Side-chain changes in a minibinder against a Desmospora sulfurtransferase

The target is a rhodanese-related sulfurtransferase from Desmospora.

Target sequence: MSQIREITAAMFADKIKKKELQHALLLDVREPREWKVYHVPGSVLIPLNSLSQRWPELEVGRELFVFCAHGVRSVYAVQWLAELKQWDLVHVNGGLAEVALHLEEKDLPPGADGSR

Starting binder: VPRFSSREERIEELISYGADAYGFGQGVPFSRSGNRRLLRIYEEGLRRFPEAFERFRERYAEDPMNPYEPFRAALEEDPAERERFLRFLEEILR

Modelled complex:
């Protein structure tokens, strides 16, 4: 079972601003309608209810940051992932709502229409 | 908090808060989320909108891993209540 590390919203926001996440997988477990409003550039959208089917899209071995809107759905996600395989897991506390408090609007642009 | 360029975008953010507070929060202690606004929304929302909460609770039991769509569906059943609930969320999140 994987260890689940945590990162504060402020620290995750800092990594976004400094573009220090290129090595990592950024897993967003929100819904497509939420993604269309804003998203973390370079992240992968897998809604929580699809994670059991779509987790093979995630490459094992890379640092895996897991987040949602408010830090609730992502708790389910990291617990499920941790029991599944050995991941390098990092839970983003507070979700993107808290992360956004440390960012400008341009740092979290709208996502695709959900088809891409 | 990102500034939304349209009313529709702002509504989606508000619905996201509602779904997390009313649905996902029932299965996860709010203290683990790191987001204290969810507890406030849950407590006040239950008091002010008990019928919407009951409709959502019933649908949440059907699919606890996807409360977002059941929450939207519950709000659509009463458009006037939906508008009052969205204003409530705007007030709390201000």
């Amino acid at each position: 079972m994987s260890q689940i590390r945590e990162i504060t919203a402020a620290m995750f926001a800092d990594k976004i601003k400094k573009k220090e996440l290129q090595h990592a997988l950024l897993l967003d477990v929100r819904e497509p309608r939420e993604w269309k409003v804003y998203h973390v550039p370079g992240s992968v959208l897998i809604p929580l209810n699809s994670l059991s089917q779509r987790w093979p899209e995630l490459e094992v071995g890379r640092e895996l940051f897991v987040f949602c809107a408010h830090g609730v759905r992502s708790v389910y996600a990291v617990q499920w992932l941790a029991e599944l395989k050995q991941w390098d897991l990092v839970h983003v506390n507070g979700g993107l709502a808290e992360v956004a408090l440390h960012l400008e609007e341009k740092d979290l642009p709208p996502g695709a229409d959900g088809s891409r | 908090v990102p500034r939304f360029s349209s009313r529709e975008e702002r509504i989606e953010e508000l619905i996201s808060y509602g779904a997390d507070a009313y649905g996902f929060g029932q299965g996860v202690p709010f203290s683990r989320s790191g987001n204290r606004r969810l507890l406030r929304i849950y407590e006040e929302g239950l008091r002010r909108f008990p019928e919407a909460f009951e409709r959502f609770r019933e649908r949440y039991a059907e699919d606890p891993m996807n409360p977002y769509e059941p929450f939207r569906a519950a709000l659509e059943e009463d458009p006037a209540e939906r508008e009052r609930f969205l204003r409530f969320l705007e007030e709390i999140l201000r």

All structures and binding effects described here are model predictions, and experiments might show otherwise.

The first step puts glutamine in place of the binder's Glu9, lysine in place of Ser16 and aspartate in place of Ser33. Glu9 lies against target Val37, Ser16 hydrogen-bonds to target Glu34, and Ser33 meets target Gly71, Val72 and the backbone of Gly94. Once these changes are made, the binder is predicted to grip more loosely than its parent, the starting design. No reliable pose emerges, and the loss cannot be assigned to any one change.

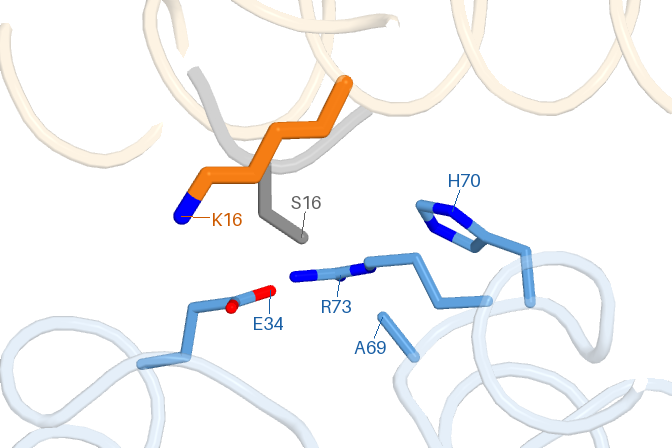
Lysine in place of Ser16 near target Glu34, His70 and Arg73, with the old side chain gray, the new one orange and target residues blue. Here and below, any dashes link polar atoms that lie close in one sampled model; the text follows the consensus of the predictions, so the two can differ.

The next step puts histidine in place of Leu38, a second-helix residue resting on target His70. After this change, the binder shows a predicted loss in affinity. Its placement is uncertain, but a polar ring is probably a poor substitute for a hydrocarbon surface against His70. The starting design remains the parent.

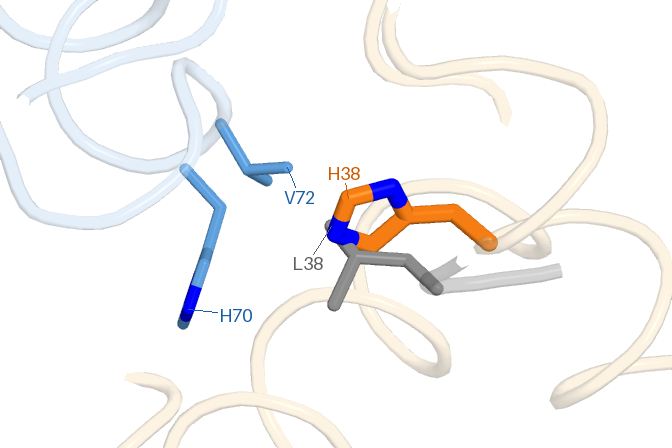
Histidine in place of Leu38, with target His70 and Val72.

Threonine is then tried in place of Phe30, a loop residue with no steady target contact. Carrying threonine, the binder is predicted to bind better, and it becomes the parent. Thr30 only grazes target Gly71 and Val75, and Ser33 loses its backbone bond. Elsewhere, however, Tyr60 hydrogen-bonds to target Tyr76, Met65 makes a backbone hydrogen bond with target Asn49, and Pro67 reaches target Arg73. The smaller residue may let the binder settle differently.

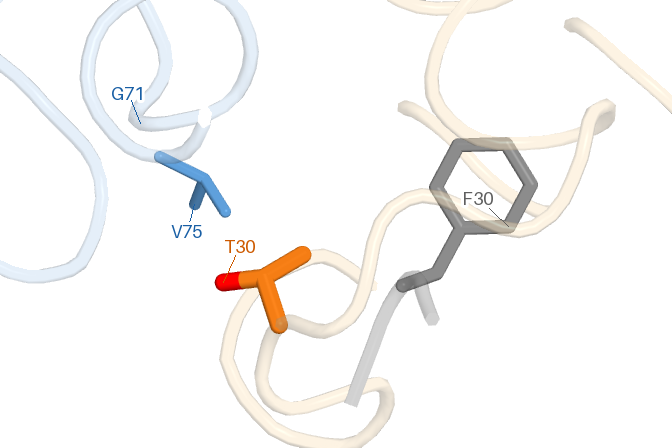
Threonine in place of Phe30 near target Gly71 and Val75, with the old binder laid onto the new pose.

The following step combines serine in place of Tyr17, lysine in place of Asp20 and glutamine in place of Met65. In the first helix, Tyr17 leans on target His70, while Asp20 hydrogen-bonds to that histidine and forms a salt bridge with target Arg73. Met65 lies against target Leu48 and Tyr76. Once these changes are made, the predicted grip is far looser than the parent's. The model finds no dependable pose. Lysine could be repelled by Arg73, although the other changes may matter as much.

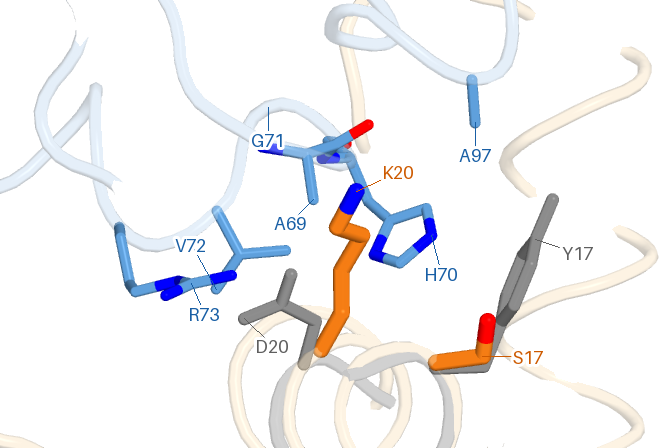
Lysine in place of Asp20 and serine in place of Tyr17 near target His70 and Arg73, with the variant laid onto the parent's pose.

Another step puts asparagine in place of Tyr17, alanine in place of Asp20 and isoleucine in place of Tyr60, altering partners of target His70, Arg73 and Tyr76. After these changes, computed affinity falls sharply, again without a trustworthy pose. No positive charge is introduced here, so simply removing the parent's ring contact and polar bonds may be enough.

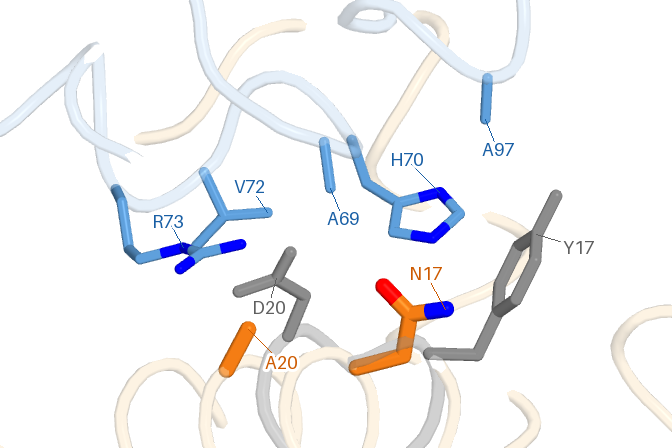
Alanine in place of Asp20 and asparagine in place of Tyr17, with target His70, Val72 and Arg73.

Next comes valine in place of Tyr68, which sits in the fourth helix against target Glu31, Arg33 and Glu34. Carrying valine, the binder is expected to bind better, and it becomes the parent. Val68 touches target Glu31 and Arg73, the binder's Glu12 gains a salt bridge with target Arg33, and Thr30 settles against target Val72. Removing the bulky ring plausibly frees Arg33 to pair with an acid.

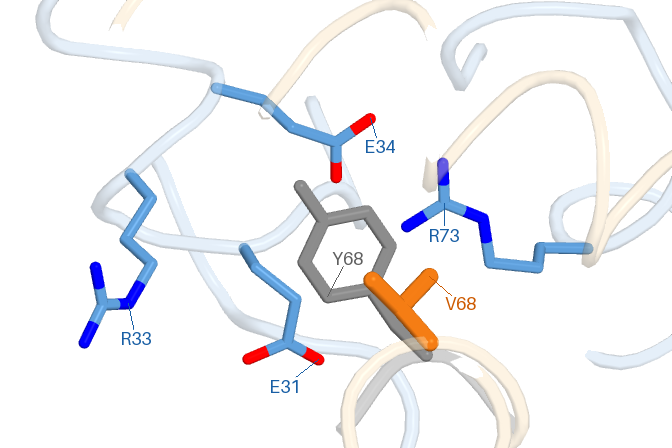
Valine in place of Tyr68, with target Glu31, Arg33, Glu34 and Arg73.

The seventh step puts leucine in place of both Pro2 and Ser16, and methionine in place of Phe24. Pro2 rests on target Tyr38, Ser16 hydrogen-bonds to target Glu34, and Phe24 brushes target Val72. Once these changes are made, the modelled grip is looser than the parent's. Leu2 has no steady contact, Leu16 touches Glu34 but cannot hydrogen-bond through its side chain, and Met24 remains marginal. Arg3, Glu9 and Thr30 also lose contacts, so the cost may be spread widely.

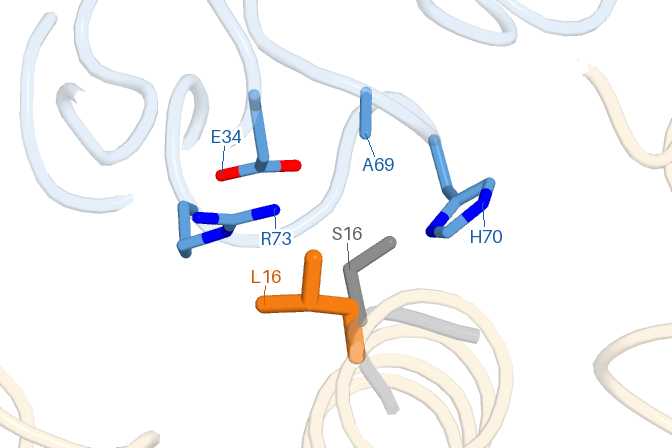
Leucine in place of Ser16, with target Glu34, His70 and Arg73.

Lysine is then tried in place of Arg3, with proline in place of Phe4 and leucine in place of Gly23. Arg3 forms a salt bridge with target Glu105, Phe4 covers target Val37, and Gly23 just reaches target Val72. After these changes, the binder shows a predicted loss in affinity. Lys3 only skims Glu105 and Pro4 leaves Val37. Leu23 meets Val72, but the loop from Pro29 to Ser31 loses contacts, so either region could be responsible.

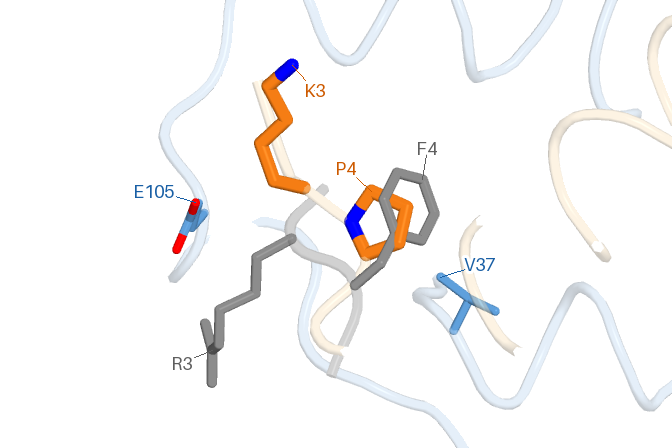
Lysine in place of Arg3 and proline in place of Phe4, with target Val37 and Glu105.

The next step restores phenylalanine in place of Thr30, which now lies against target Val72. Carrying phenylalanine, the binder is predicted to bind far worse than the parent. The ring finds no steady partner, Ser31 leaves target Asn93, and Tyr60 and Pro64 lose their contacts with target Tyr76. This agrees with the third step and suggests that position 30 influences how distant parts of the binder sit.

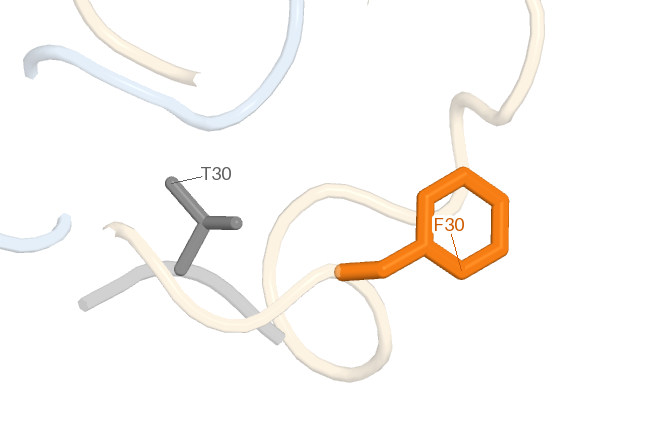
Phenylalanine in place of Thr30, with the old binder laid onto the new pose and no target residue close enough to draw.

A further step puts glutamine in place of both Pro2 and Tyr17, and phenylalanine in place of Asp20. The old residues contact target Tyr38, His70 and Arg73. Once these changes are made, the binder is expected to grip far more loosely, and it cannot be placed with confidence. Phenylalanine offers neither of the aspartate's polar bonds, but because Tyr17 again changes alongside Asp20, their contributions remain entangled.

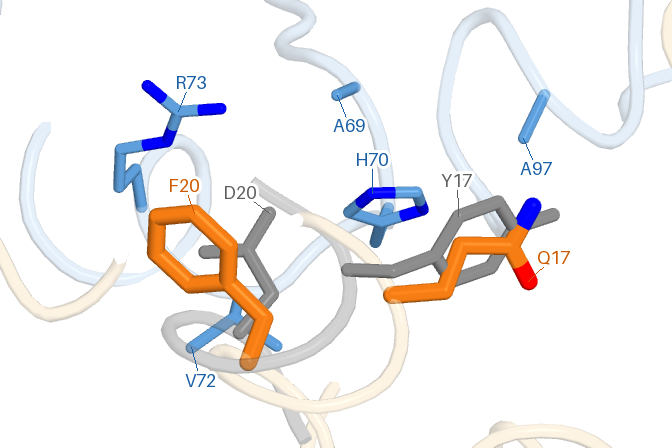
Phenylalanine in place of Asp20 and glutamine in place of Tyr17, with target His70, Val72 and Arg73.

Alanine is next tried in place of Leu38, the second helix's contact with target His70. After this change, predicted affinity drops steeply below the parent's. Ala38 no longer reaches the histidine, and Thr30 comes away from target Val72. Together with the histidine variant, this suggests that position 38 needs both the length and the nonpolar character of leucine.

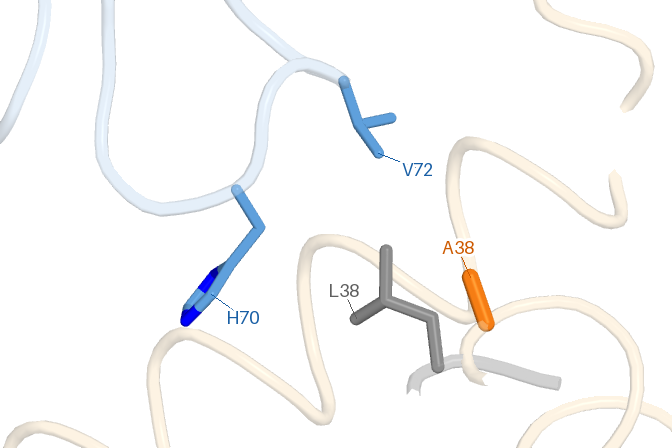
Alanine in place of Leu38, with target His70 and Val72.

The twelfth step puts methionine in place of Val1, arginine in place of Ser33 and serine in place of Pro70. Val1 makes a backbone hydrogen bond with target Ala100, Ser33 grazes target Gly94, and Pro70 has no steady contact. Carrying these changes, the binder is modelled as binding far worse. Met1 only skims the target from Ala100 to Glu105, and neither Arg33 nor Ser70 of the binder finds a partner. Thr30, Leu38 and Pro64 lose contacts, which suggests a broad disturbance with no single identifiable cause.

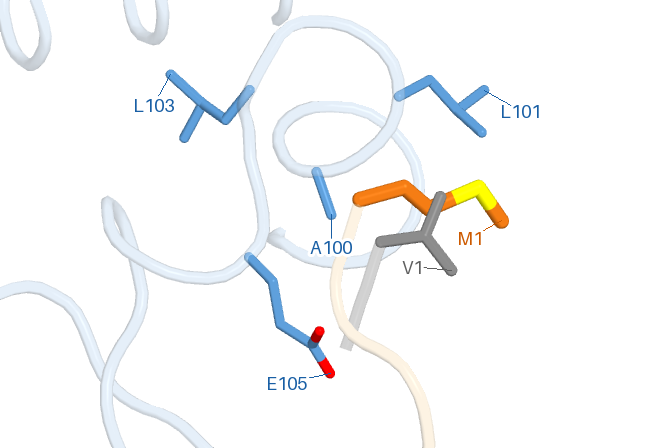
Methionine in place of Val1, with target Ala100, Leu101, Leu103 and Glu105.

The following step puts glutamate alone in place of Tyr17, the ring against target His70. Once this change is made, the predicted grip is far looser. Glu17 nevertheless keeps the contact and adds a hydrogen bond to His70, while the binder's Glu69 loses a salt bridge with target Arg33 and sits near the like-charged target Glu31. The new bond probably cannot repay the loss of aromatic surface and the cost of stripping water from a carboxylate.

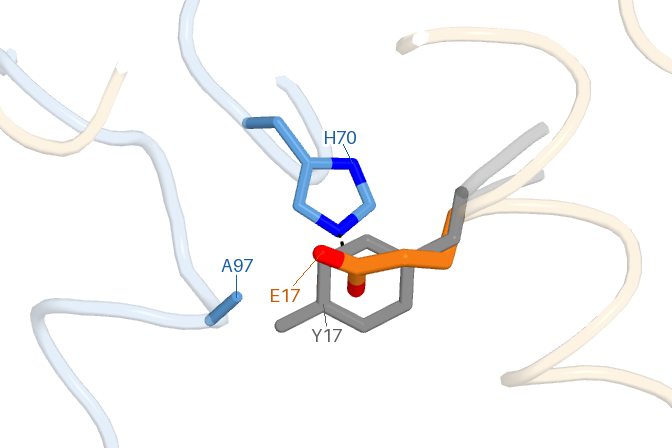
Glutamate in place of Tyr17, with target His70 and Ala97.

Methionine is then put in place of Val1, valine in place of Ala52 and isoleucine in place of Val68. Val1 bonds to the backbone of target Ala100, Ala52 has no steady target contact, and Val68 touches target Glu31 and Arg73. After these changes, the binder shows a predicted gain in affinity and becomes the parent. Ile68 keeps the same partners, Met1 brushes target Glu105, and Val52 stays off the interface. Ser33 now hydrogen-bonds to target Glu98, Asp20 lies against target Arg73, and Tyr60 lies against target Tyr76. Isoleucine may fill its site better, but no change is isolated.

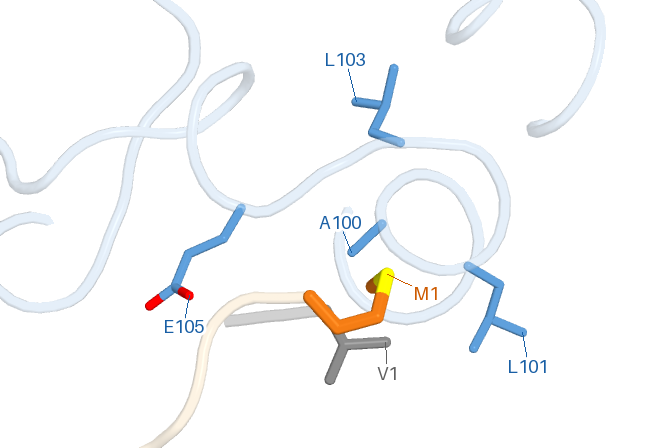
Methionine in place of Val1 near target Ala100, Leu101, Leu103 and Glu105.

The next step puts methionine in place of Gly34, a second-helix residue in faint contact with target Glu98. Carrying methionine, the binder is predicted to bind far worse than the new parent. Met34 reaches target Val72 and the pose shifts. Although Arg32 gains a salt bridge with target Glu6, Asp20 loses its packing against target His70, and Ser31 and Ser33 lose their contacts with target Asn93 and Glu98. There seems to be no room for a long side chain in the parent's arrangement.

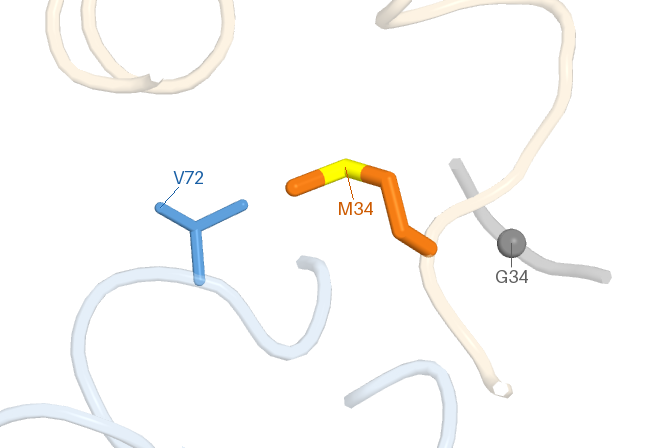
Methionine in place of Gly34 near target Val72, with the old binder laid onto the new pose.

Tyrosine is then tried in place of Phe53, a third-helix residue without steady target contact. Once this change is made, the computed grip is far looser. Tyr53 also stays off the target, yet Asp20, Ser31 and Tyr60 each lose packing. Direct contacts do not explain this, though the added hydroxyl may disturb the binder's own fold.

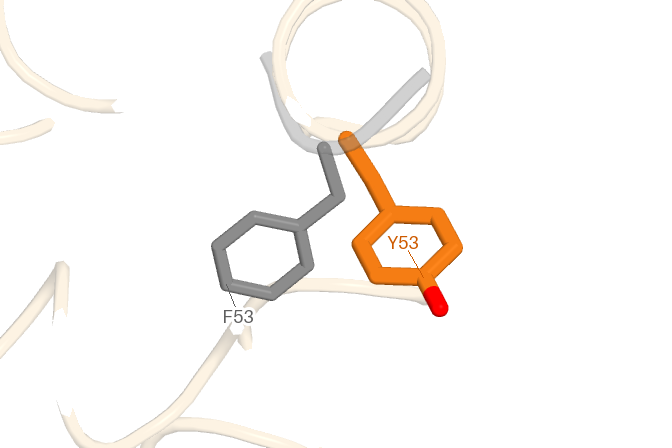
Tyrosine in place of Phe53, with the old binder laid onto the new pose and no target residue near enough to draw.

Another step puts leucine alone in place of Gly23, which lies just within reach of target Val72. After this change, the binder shows a large predicted loss in affinity. Leu23 does rest on Val72, but Tyr60 loses both its hydrogen bond and its packing with target Tyr76, and Asp20 no longer lies snugly against target Arg73. The leucine probably acts as a wedge, which may also have contributed in the eighth step.

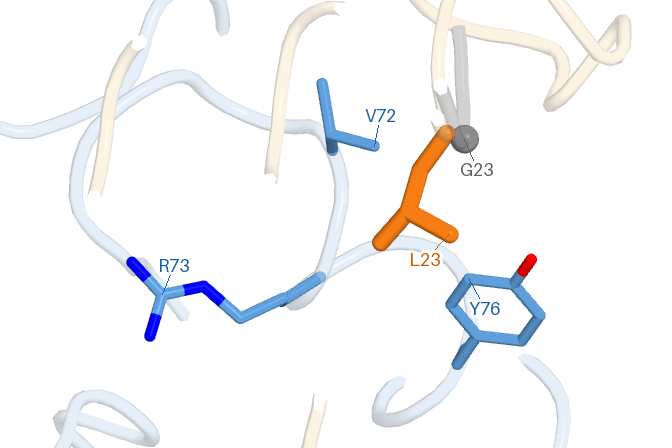
Leucine in place of Gly23, with target Val72, Arg73 and Tyr76.

The eighteenth step puts lysine in place of Ser5, arginine in place of Ser33 and valine in place of Ile68. Ser5 has no steady contact, Ser33 hydrogen-bonds to target Glu98, and Ile68 touches target Glu31 and Arg73. Carrying these changes, the binder is expected to bind far worse. Lys5 reaches target Val37, but the new arginine finds no partner, Val68 keeps only Glu31, and Asp20 and Tyr60 lose packing. Arginine at position 33 is suspect, having appeared in an earlier large loss, but it is never tested alone.

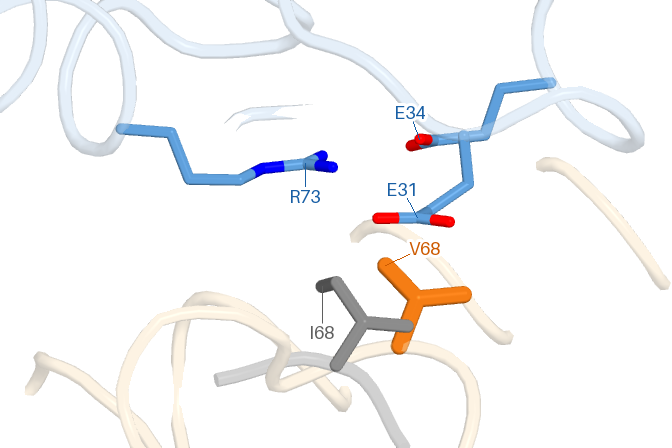
Valine in place of Ile68, with target Glu31, Glu34 and Arg73.

The best design is therefore that of the fourteenth step, carrying Met1, Thr30, Val52 and Ile68. It has a confidently modelled interface and is predicted to bind far better than the starting design.

Final binder: MPRFSSREERIEELISYGADAYGFGQGVPTSRSGNRRLLRIYEEGLRRFPEVFERFRERYAEDPMNPIEPFRAALEEDPAERERFLRFLEEILR

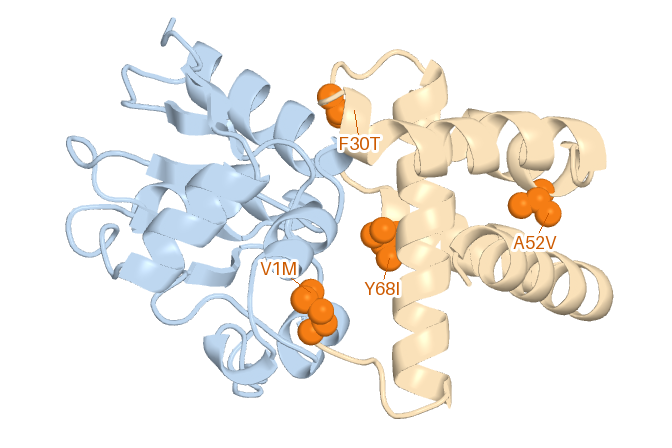
The whole final complex, with the target pale blue, the binder pale orange and side chains that differ from the start as orange spheres.

The predictions favor a binder that surrounds target His70 with an aromatic ring at position 17, a leucine at 38 and an aspartate at 20 that also pairs with target Arg73, although the aspartate is never changed alone. They favor threonine over phenylalanine at 30, a branched aliphatic residue over tyrosine at 68, and an acid at 12 facing target Arg33. The best model also has Tyr60, Pro64 and Met65 gathered around target Tyr76, Val28 against target Val72 and Val75, Met65 and Asn66 bonded to target Asn49, Phe4 on target Val37, and Ser33 bonded to target Glu98. The predictions argue against bulk at Gly23 and Gly34, small or polar replacements for Leu38, an acid at 17, a hydroxyl on Phe53 and, less certainly, arginine at 33. On this target, an added contact is seldom predicted to help when it displaces those already around His70, Arg73 and Tyr76.